# A nanobody against a bacterial copper(I)-binding protein

The surface this nanobody covers is a patch of β-strands and adjoining loops on a copper(I)-binding protein from Gammaproteobacteria. The strands present methionines, histidines and an arginine, and beside them runs a loop made largely of prolines and small residues.

Target sequence: MGKNIAKSFVLAAALGCSLSLTHGMAAEVHLAEAAKGAYAATQGNLGITTPWSRAVPPTAHTGALFVSIRNQGAQDFLVAAHAEIADTVELHTHVHADGLMKMQQVEQVEVPAGGTLELAPGSYHIMLIGLREPLREGMRFPVRLDFAASGSVELEAEVRSMDAGTGAEHSQHAHH

Starting nanobody (VHH) sequence: EVQLVESGGGLVQAGGSLRLSCVASGITLGDELLAWYRQPPGNERDWVATIFGGRTGYADSVKGRFTVSRDNAKNTLYLQMNSLEPEDTATYYCWDLFVDIWGQGTLVTVSS

Predicted complex (target, then binder):
């Protein structure tokens, strides 16, 4: 009669601690595979989601572009964005000063080492100024993102409904 | 906390006028892209007017009758509604695109 399994549990602590170190562990592989479906592009150590805008009315000449950027490497910076659909493309954020949120243009945005940069409403975002055509739901348009360390990446943005990502959309989703 | 609060709605006869206000707190409106939307009873929310910087835009159904404006000193967005028609009956909302915040709405009822 052999001794069963007295030591198979000894590696459990290494599993939790090794998550940041290796690519051979099952947990690390499952996380990477799940993350692949979320990215529209990769560039070096950056995983980049599909950039998106909301539809704007036909007379609006400005839109906003949002995107999530996961960085599995060293610190990087988003230094520019380009889209031929707009005359000017700027990087912006909302800052808190004296108890008030205020929009401010920035020259670059940090992509933290081992972290995520979220360009989202109320946070960092890309302004599309002087739209050459209205952003209509279902449109797609090319964008280029320039990173200081990782270089440039080209991908397609999608235009979502005007109510995308709001609580009001859920209450207004039903047909009449 | 960022909030938008609409006011100025009410009951008005066709041909009448109302001015709606949207007062912001927790955010400076000066550089925001702001819009008015309306939701007629039992219908989807429709765009009415937009203001960004010195630019304004209007839905065809309200052009020439409605005027959007902003008073940065009062941190307030306005909608002046003239020559009101029964089809203008709706709950009116203000919206900030860059922050993705909606007000709670103000009801406008236009009777014939």
């Amino acid at each position: 009669m052999g001794k069963n399994i007295a030591k198979s549990f000894v590696l459990a602590a290494a599993l939790g601690c090794s998550l940041s170190l290796t690519h051979g562990m099952a947990a690390e592989v499952h996380l990477a595979e799940a993350a692949k479906g979320a990215y529209a592009a990769t560039q070096g150590n950056l995983g980049i989601t599909t950039p998106w805008s909301r539809a704007v009315p036909p007379t609006a000449h400005t839109g906003a572009l949002f995107v999530s950027i996961r960085n599995q490497g060293a610190q990087d910076f988003l230094v520019a964005a380009h889209a031929e659909i707009a005359d000017t493309v700027e990087l912006h954020t909302h800052v808190h000063a004296d108890g008030l949120m205020k929009m401010q243009q920035v020259e670059q945005v940090e992509v933290p080492a081992g972290g995520t940069l979220e360009l989202a409403p109320g946070s960092y975002h890309i302004m599309l100024i002087g739209l050459r055509e209205p952003l209509r739901e279902g449109m797609r348009f090319p964008v280029r993102l320039d990173f200081a360390a990782s270089g440039s990446v080209e991908l397609e943005a999608e235009v979502r409904s005007m109510d995308a990502g709001t609580g009001a959309e859920h209450s207004q989703h039903a047909h009449h | 906390e960022v909030q938008l609060v609409e006011s100025g709605g009410g009951l008005v006869q066709a041909g009448g006028s109302l001015r709606l206000s949207c007062v912001a707190s927790g955010i400076t409106l000066g550089d925001e892209l702001l819009a008015w939307y309306r939701q007629p009873p039992g219908n989807e929310r429709d765009w009415v007017a937009t203001i960004f910087g010195g630019r304004t835009g209007y839905a065809d159904s309200v052009k020439g009758r409605f005027t959007v404006s902003r008073d940065n000193a009062k941190n307030t967005l306005y909608l002046q509604m003239n020559s009101l028609e029964p089809e203008d009956t709706a709950t009116y909302y203000c919206w900030d695109l860059f922050v993705d915040i909606w007000g709670q709405g103000t009801l406008v009822t236009v009777s014939s």

All structures and outcomes here come from prediction, and none from measurement. Numbering is sequential along each chain and follows no antibody scheme.

In the starting model, CDR1 pairs its backbone with that of target M101 and reaches across to H94 and M103. CDR2 sits by target H61 and T62, while framework W47 lies against P57 and P58 in the target's proline loop. From CDR3, F98 settles among target T62, A64, M103, H125 and M127, and W95 and D100 both meet target R54. Each step alters the parent, meaning the best design so far, and is judged against it.

## The proline loop and the histidines

Step 1, T50D, sends predicted affinity sharply up. The threonine in CDR2 only grazes target P57, whereas the aspartate rests against that proline and hydrogen bonds to target T59. Other parts of the binder also close in: L97 gains target V56 and G63, and W102 gains target M162. A carboxylate is a good acceptor for a loop offering hydroxyl and amide groups, though so large a gain probably reflects the wider settling too. D50 is carried forward.

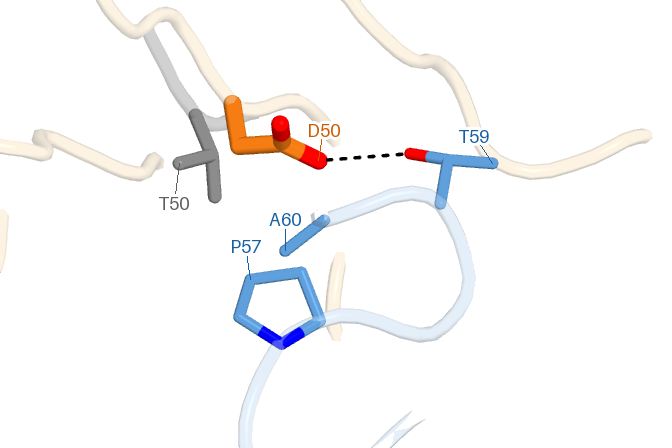
T50D beside target P57, T59 and A60, with the old side chain in gray, the new one in orange and target residues in blue. Only one of the repeated predictions is pictured each time, with dashes for its possible hydrogen bonds; the text counts only contacts that most of the models share.

Step 2, R55I, leaves the modelled hold on the target looser than the parent's. In the parent, R55 of CDR2 lies along target H61 and hydrogen bonds to it. Isoleucine makes no lasting contact with the target, presumably because it has neither the reach nor the polar tip. The arginine stays.

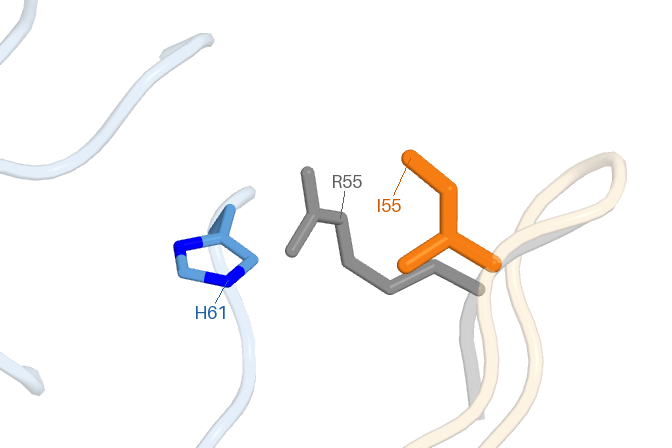
R55I beside target H61.

Step 3, R55Y, is predicted to make the nanobody a less potent binder than the parent. Tyrosine could in principle stack on a histidine or hydrogen bond to it, yet here it finds no stable partner, and the contact with target H61 goes. Binder L97 also loses target G63, and F98 loses target H125. A rigid ring seems unable to follow the arginine's path, so R55 is again retained.

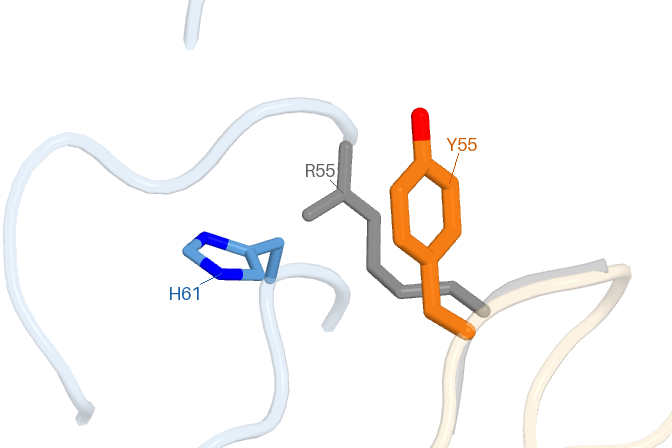
R55Y beside target H61.

Once E32G is made in step 4, the computed interaction is about the same as the parent's. This CDR1 glutamate touches and hydrogen bonds to target H94, and glycine gives up both contacts. Around it, binder L33 gains target V56 and A60 and R45 gains M162, while binder V2, D31 and W95 lose M101, M103 and R54 respectively. Either the bond to H94 is worth little or the rearrangement compensates for it. The parent is unchanged.

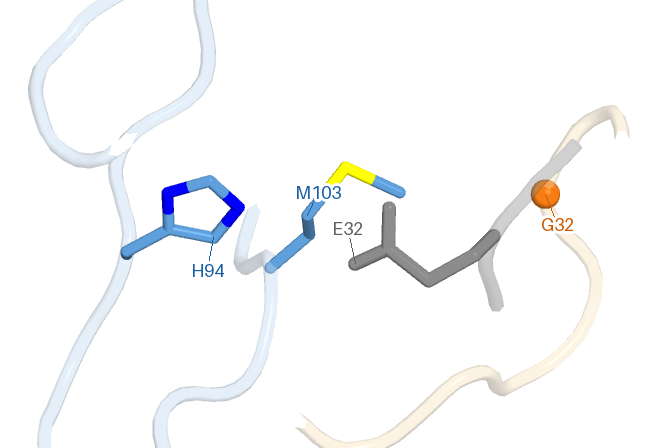
E32G with target H94 and M103.

With L33F adopted in step 5, the target is expected to be held more tightly. The CDR1 leucine contacts only target T62; phenylalanine keeps that contact and extends to P57 and A60. Aromatic faces sit well against proline rings, and the small residues of this loop probably leave room for a broad side chain to span it. F33 joins D50 in the parent.

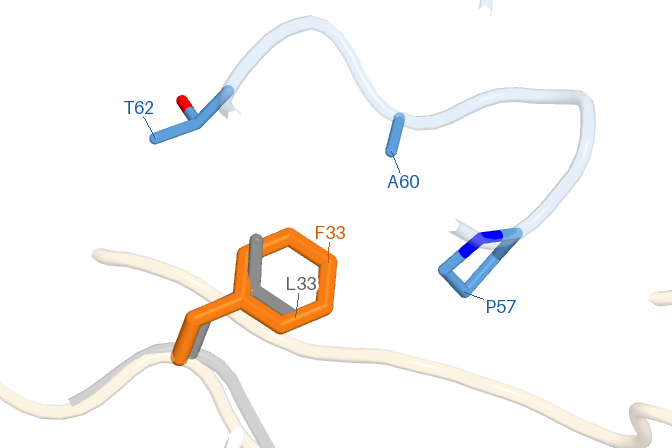
L33F against target P57, A60 and T62.

## Around target R54

Step 6, W95F, brings a steep fall in predicted affinity. At the base of CDR3, the tryptophan touches both R54 and M162 of the target. Phenylalanine retains only M162, and a new contact between binder V99 and target H94 does not make up the difference. The larger indole is generally a better partner for arginine, and it may be needed to bridge the two target residues. W95 is kept.

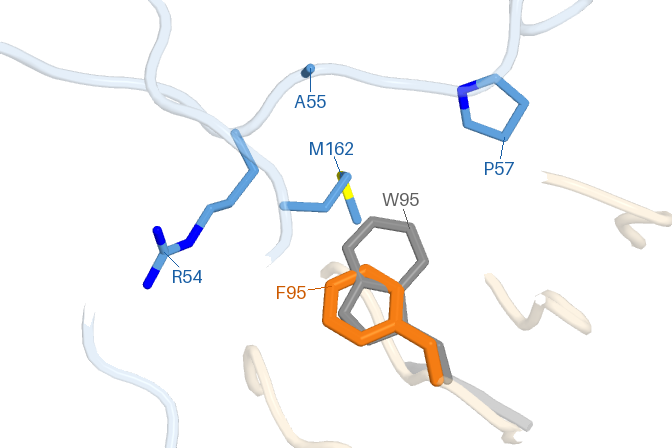
W95F with target R54, A55, P57 and M162.

Step 7 combines I27F and D100L, and leaves the predicted grip looser. Position 27 in CDR1 contacts target M101 with either side chain. In CDR3, leucine keeps the aspartate's contacts with target R54 and P121 and adds W52, F66 and G165, but it cannot form the salt bridge to R54. Among other shifts, binder R45 gains a salt bridge to target D163, while W95 loses target M162 and V99 loses target G122. The missing charge beside R54 is a plausible cause, although the two substitutions cannot be separated here. Neither is kept.

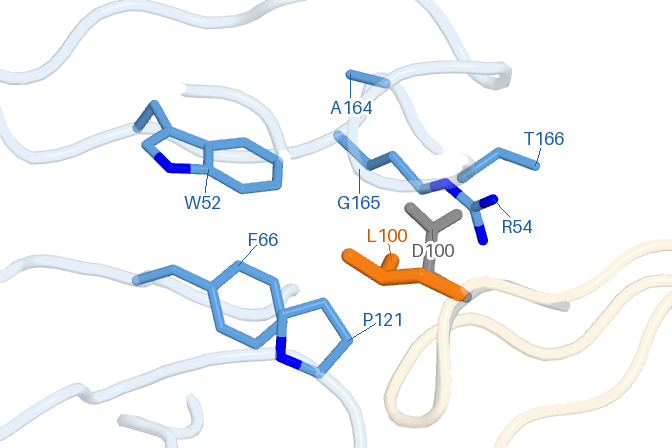
D100L among target W52, R54, F66, P121 and G165.

## The two flanks of the proline loop and the M101 strand

Step 8, Y58L, yields a binder predicted to be about as potent as the parent. This CDR2 tyrosine only brushes target T59, and leucine has no persistent contact at all. The position appears to be peripheral, with little to lose, and the parent keeps its tyrosine.

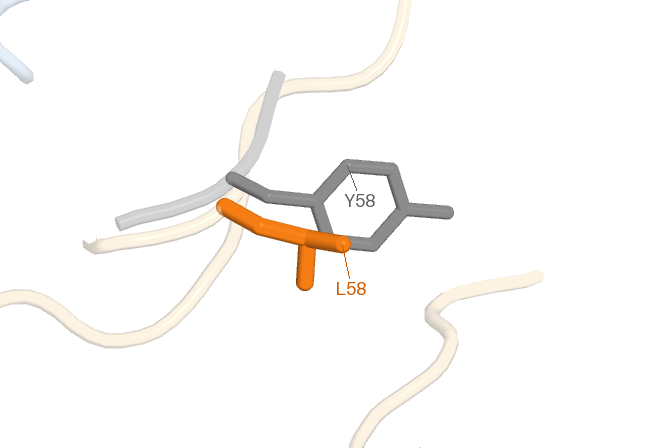
Y58L, with no target residue near enough to be drawn.

Once R55K and L97A are made together in step 9, the modelled interaction is severely undermined. Lysine still lies against target H61 but lacks the arginine's hydrogen bond. In CDR3, leucine covers target V56 and G63, and alanine is too short to stay in contact. A glycine leaves the target's backbone exposed, so removing the leucine above it may open a gap in the interface. Either loss could matter, and both substitutions are discarded.

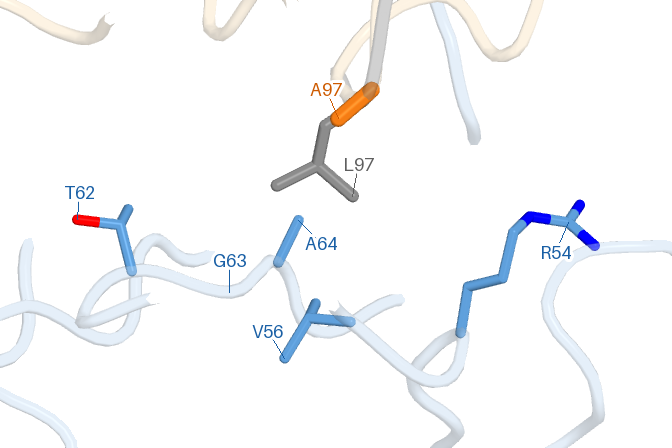
L97A with target R54, V56, T62, G63 and A64.

Should G26F be adopted in step 10, the target is expected to be held about equally tightly. Binder residue 26 hydrogen bonds to target M101 from main chain to main chain, and phenylalanine preserves that bond without adding a contact through its ring. This fits a position that works through its backbone. The glycine remains.

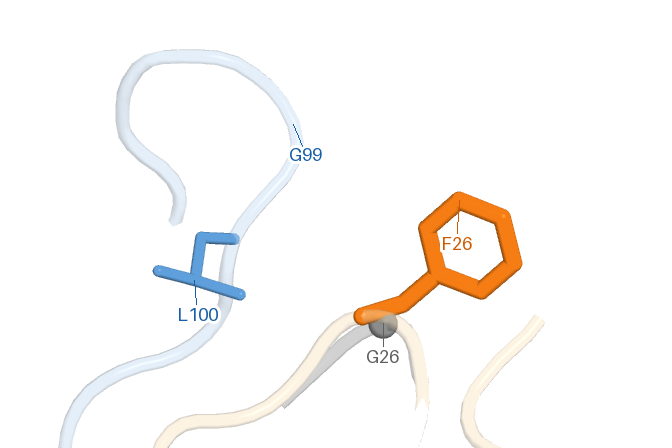
G26F near target G99 and L100.

Step 11 pairs F52I with L97T, and predicted affinity drops a long way. In the parent, F52 of CDR2 lies on target T62 and M127, and L97 on V56 and G63. The variant cannot be placed on the target with confidence, so there are no new contacts to interpret. Both substitutions put smaller, β-branched residues at hydrophobic contacts, which may spoil the fit, but the blame cannot be divided between them. The parent stands.

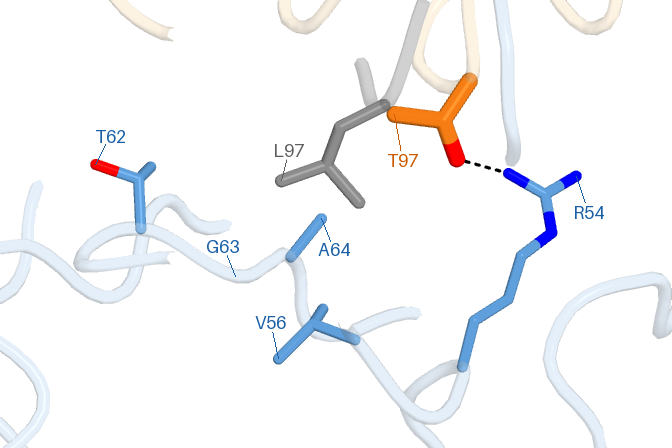
L97T with target R54, V56, T62, G63 and A64.

Step 12, F33L with L97V, loosens the computed hold. Leucine at 33 touches target A60 alone, giving up P57 and T62, and valine at 97 contacts target P57 in place of V56 and G63. Next door, binder F98 gains target G63 but loses H125 and its backbone hydrogen bond to G122, while binder V99 picks up H94. The smaller side chains seem to cover the loop less well and let CDR3 shift. Neither is carried forward.

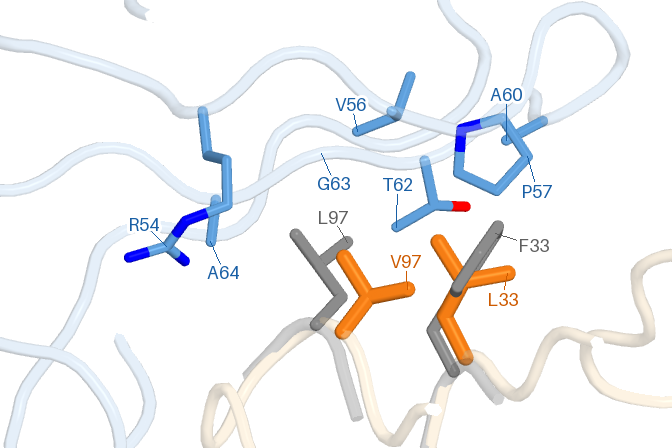
L97V and F33L around target V56, P57, A60, T62 and G63.

## CDR1 and CDR3 across the target's strands

Step 13 introduces T28S and V99T, which are predicted to make the nanobody a more potent binder than the parent. The contacts do not explain why: binder residue 28 keeps its backbone hydrogen bond to target M101, and residue 99 still rests on target G122. Threonine has much the same shape as valine and might suit a partly exposed site better, but that is conjecture, and neither substitution is tested alone. Both enter the parent.

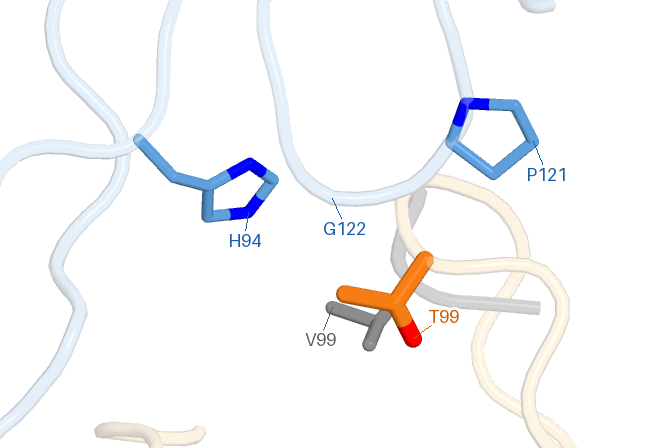
V99T with target H94, P121 and G122.

Once D100I is made in step 14, the predicted interaction is weakened. Isoleucine stays against target R54 and P121 and reaches A164 and T166, at the cost of the salt bridge. Binder W95 adds a contact with target P57 and a hydrogen bond to the backbone of M162, and the backbone of binder L97 bonds to R54. This time position 100 changes alone, and the result suggests that pairing with the arginine's charge is worth more than the added contacts, consistent with step 7. D100 stays.

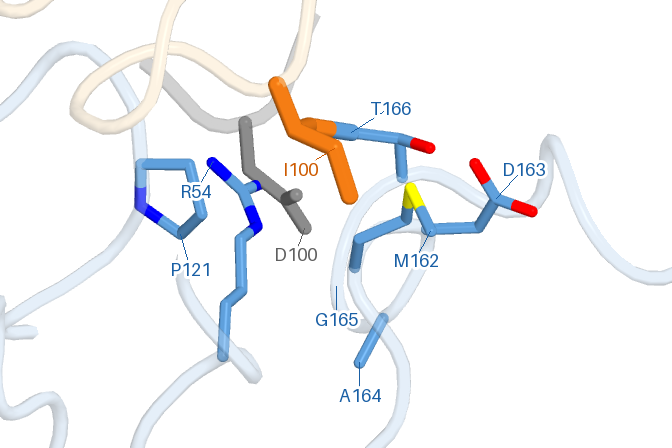
D100I with target R54, P121 and the stretch from M162 to T166.

If S28D is adopted in step 15, the target is predicted to be held about as firmly as by the parent. The backbone bond to target M101 survives, and the aspartate also touches target K102. Despite the opposite charges, no salt bridge appears, perhaps because both groups remain well solvated. The serine is retained.

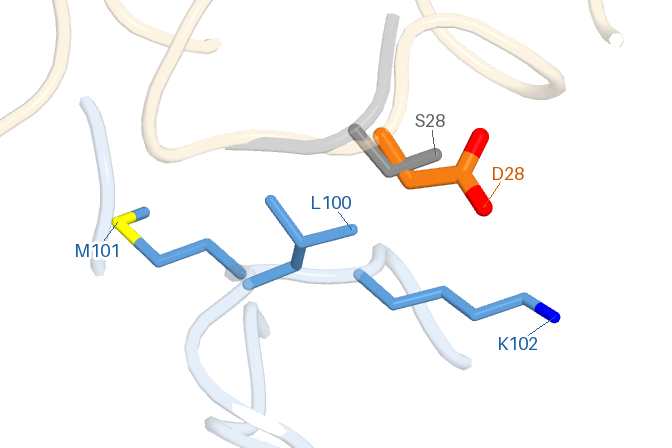
S28D beside target L100, M101 and K102.

Step 16, W95V, sends computed affinity far down. Valine holds on to neither R54 nor M162 of the target. Binder L97 also comes away from target V56, G63 and A64, and the only gain is a contact between binder T99 and target H94. Taken with W95F, this suggests that the site needs the full size of the indole, which may also help support CDR3. The parent keeps W95.

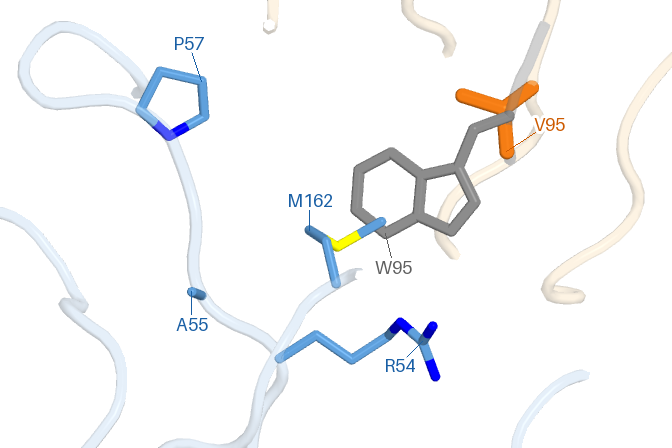
W95V with target R54, A55, P57 and M162.

Step 17, F33L on its own, leaves the modelled hold looser. Leucine withdraws to target T62, losing P57 and A60. The hydrogen bond from binder D50 to target T59, which is absent in the current parent, reappears but does not compensate. This mirrors step 5 and supports the idea that the ring is valuable because it spans the loop. F33 stays.

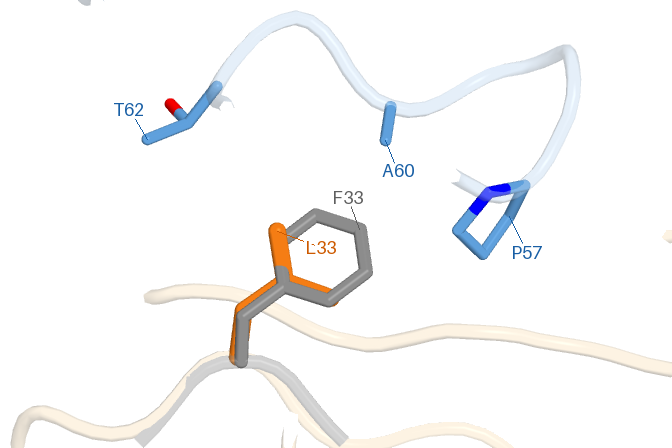
F33L against target P57, A60 and T62.

Step 18, G26I, gives about the same predicted binding potency as the parent. Isoleucine keeps the backbone bond to target M101 and also leans on that methionine. Meanwhile binder V2 loses M101 and binder I27 gains target H94, so the changes may simply cancel. As with phenylalanine, a larger side chain at 26 brings no clear benefit, and the substitution is not kept.

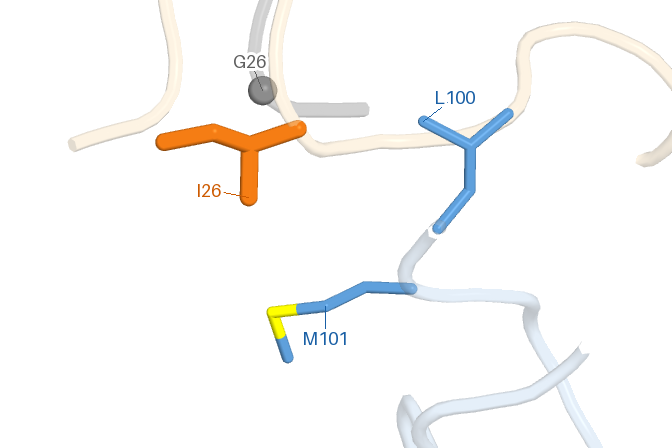
G26I beside target L100 and M101.

## The interface as a whole

The best design is the one from step 13. It carries T28S, L33F, T50D and V99T, is predicted to bind far better than the starting nanobody, and has a confidently modelled interface.

Final sequence: EVQLVESGGGLVQAGGSLRLSCVASGISLGDEFLAWYRQPPGNERDWVADIFGGRTGYADSVKGRFTVSRDNAKNTLYLQMNSLEPEDTATYYCWDLFTDIWGQGTLVTVSS

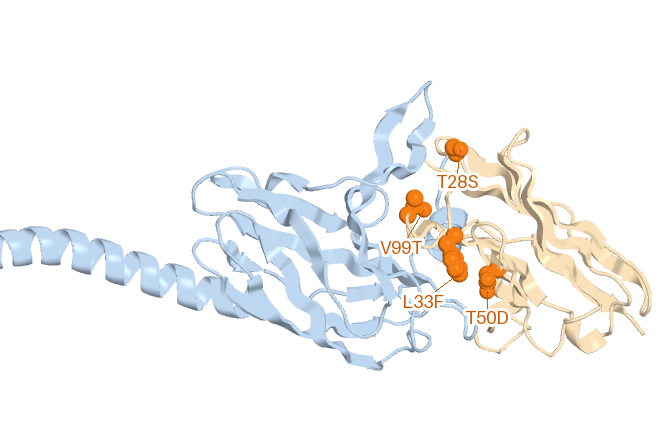
The whole final complex, with the target in pale blue, the binder in pale orange and the side chains that differ from the start as orange spheres.

Along the target's proline loop, the predictions favor an aspartate at binder position 50, a phenylalanine at 33 to span P57, A60 and T62, and an arginine at 55 to reach and hydrogen bond to H61. The aspartate brings the largest predicted gain, although the final model keeps its contact with P57 without the bond to T59. Around target R54, they favor a tryptophan at binder 95 that also reaches M162, and a negative charge at 100. Binder F52, L97 and F98 supply hydrophobic contact across the middle of the site and are best preserved, with the caveat that 52 and 97 change only in pairs of substitutions and 98 is never varied.

Serine at binder 28 and threonine at 99 are favored as a pair. Positions 26 and 28 meet target M101 through their backbones and tolerate the side chains tried, and the substitutions at 32 and 58 make little difference. What the predictions argue against is shrinking the aromatics at 33 and 95, replacing R55 with a residue that loses target H61, and trading the salt bridge at 100 for more hydrophobic contact.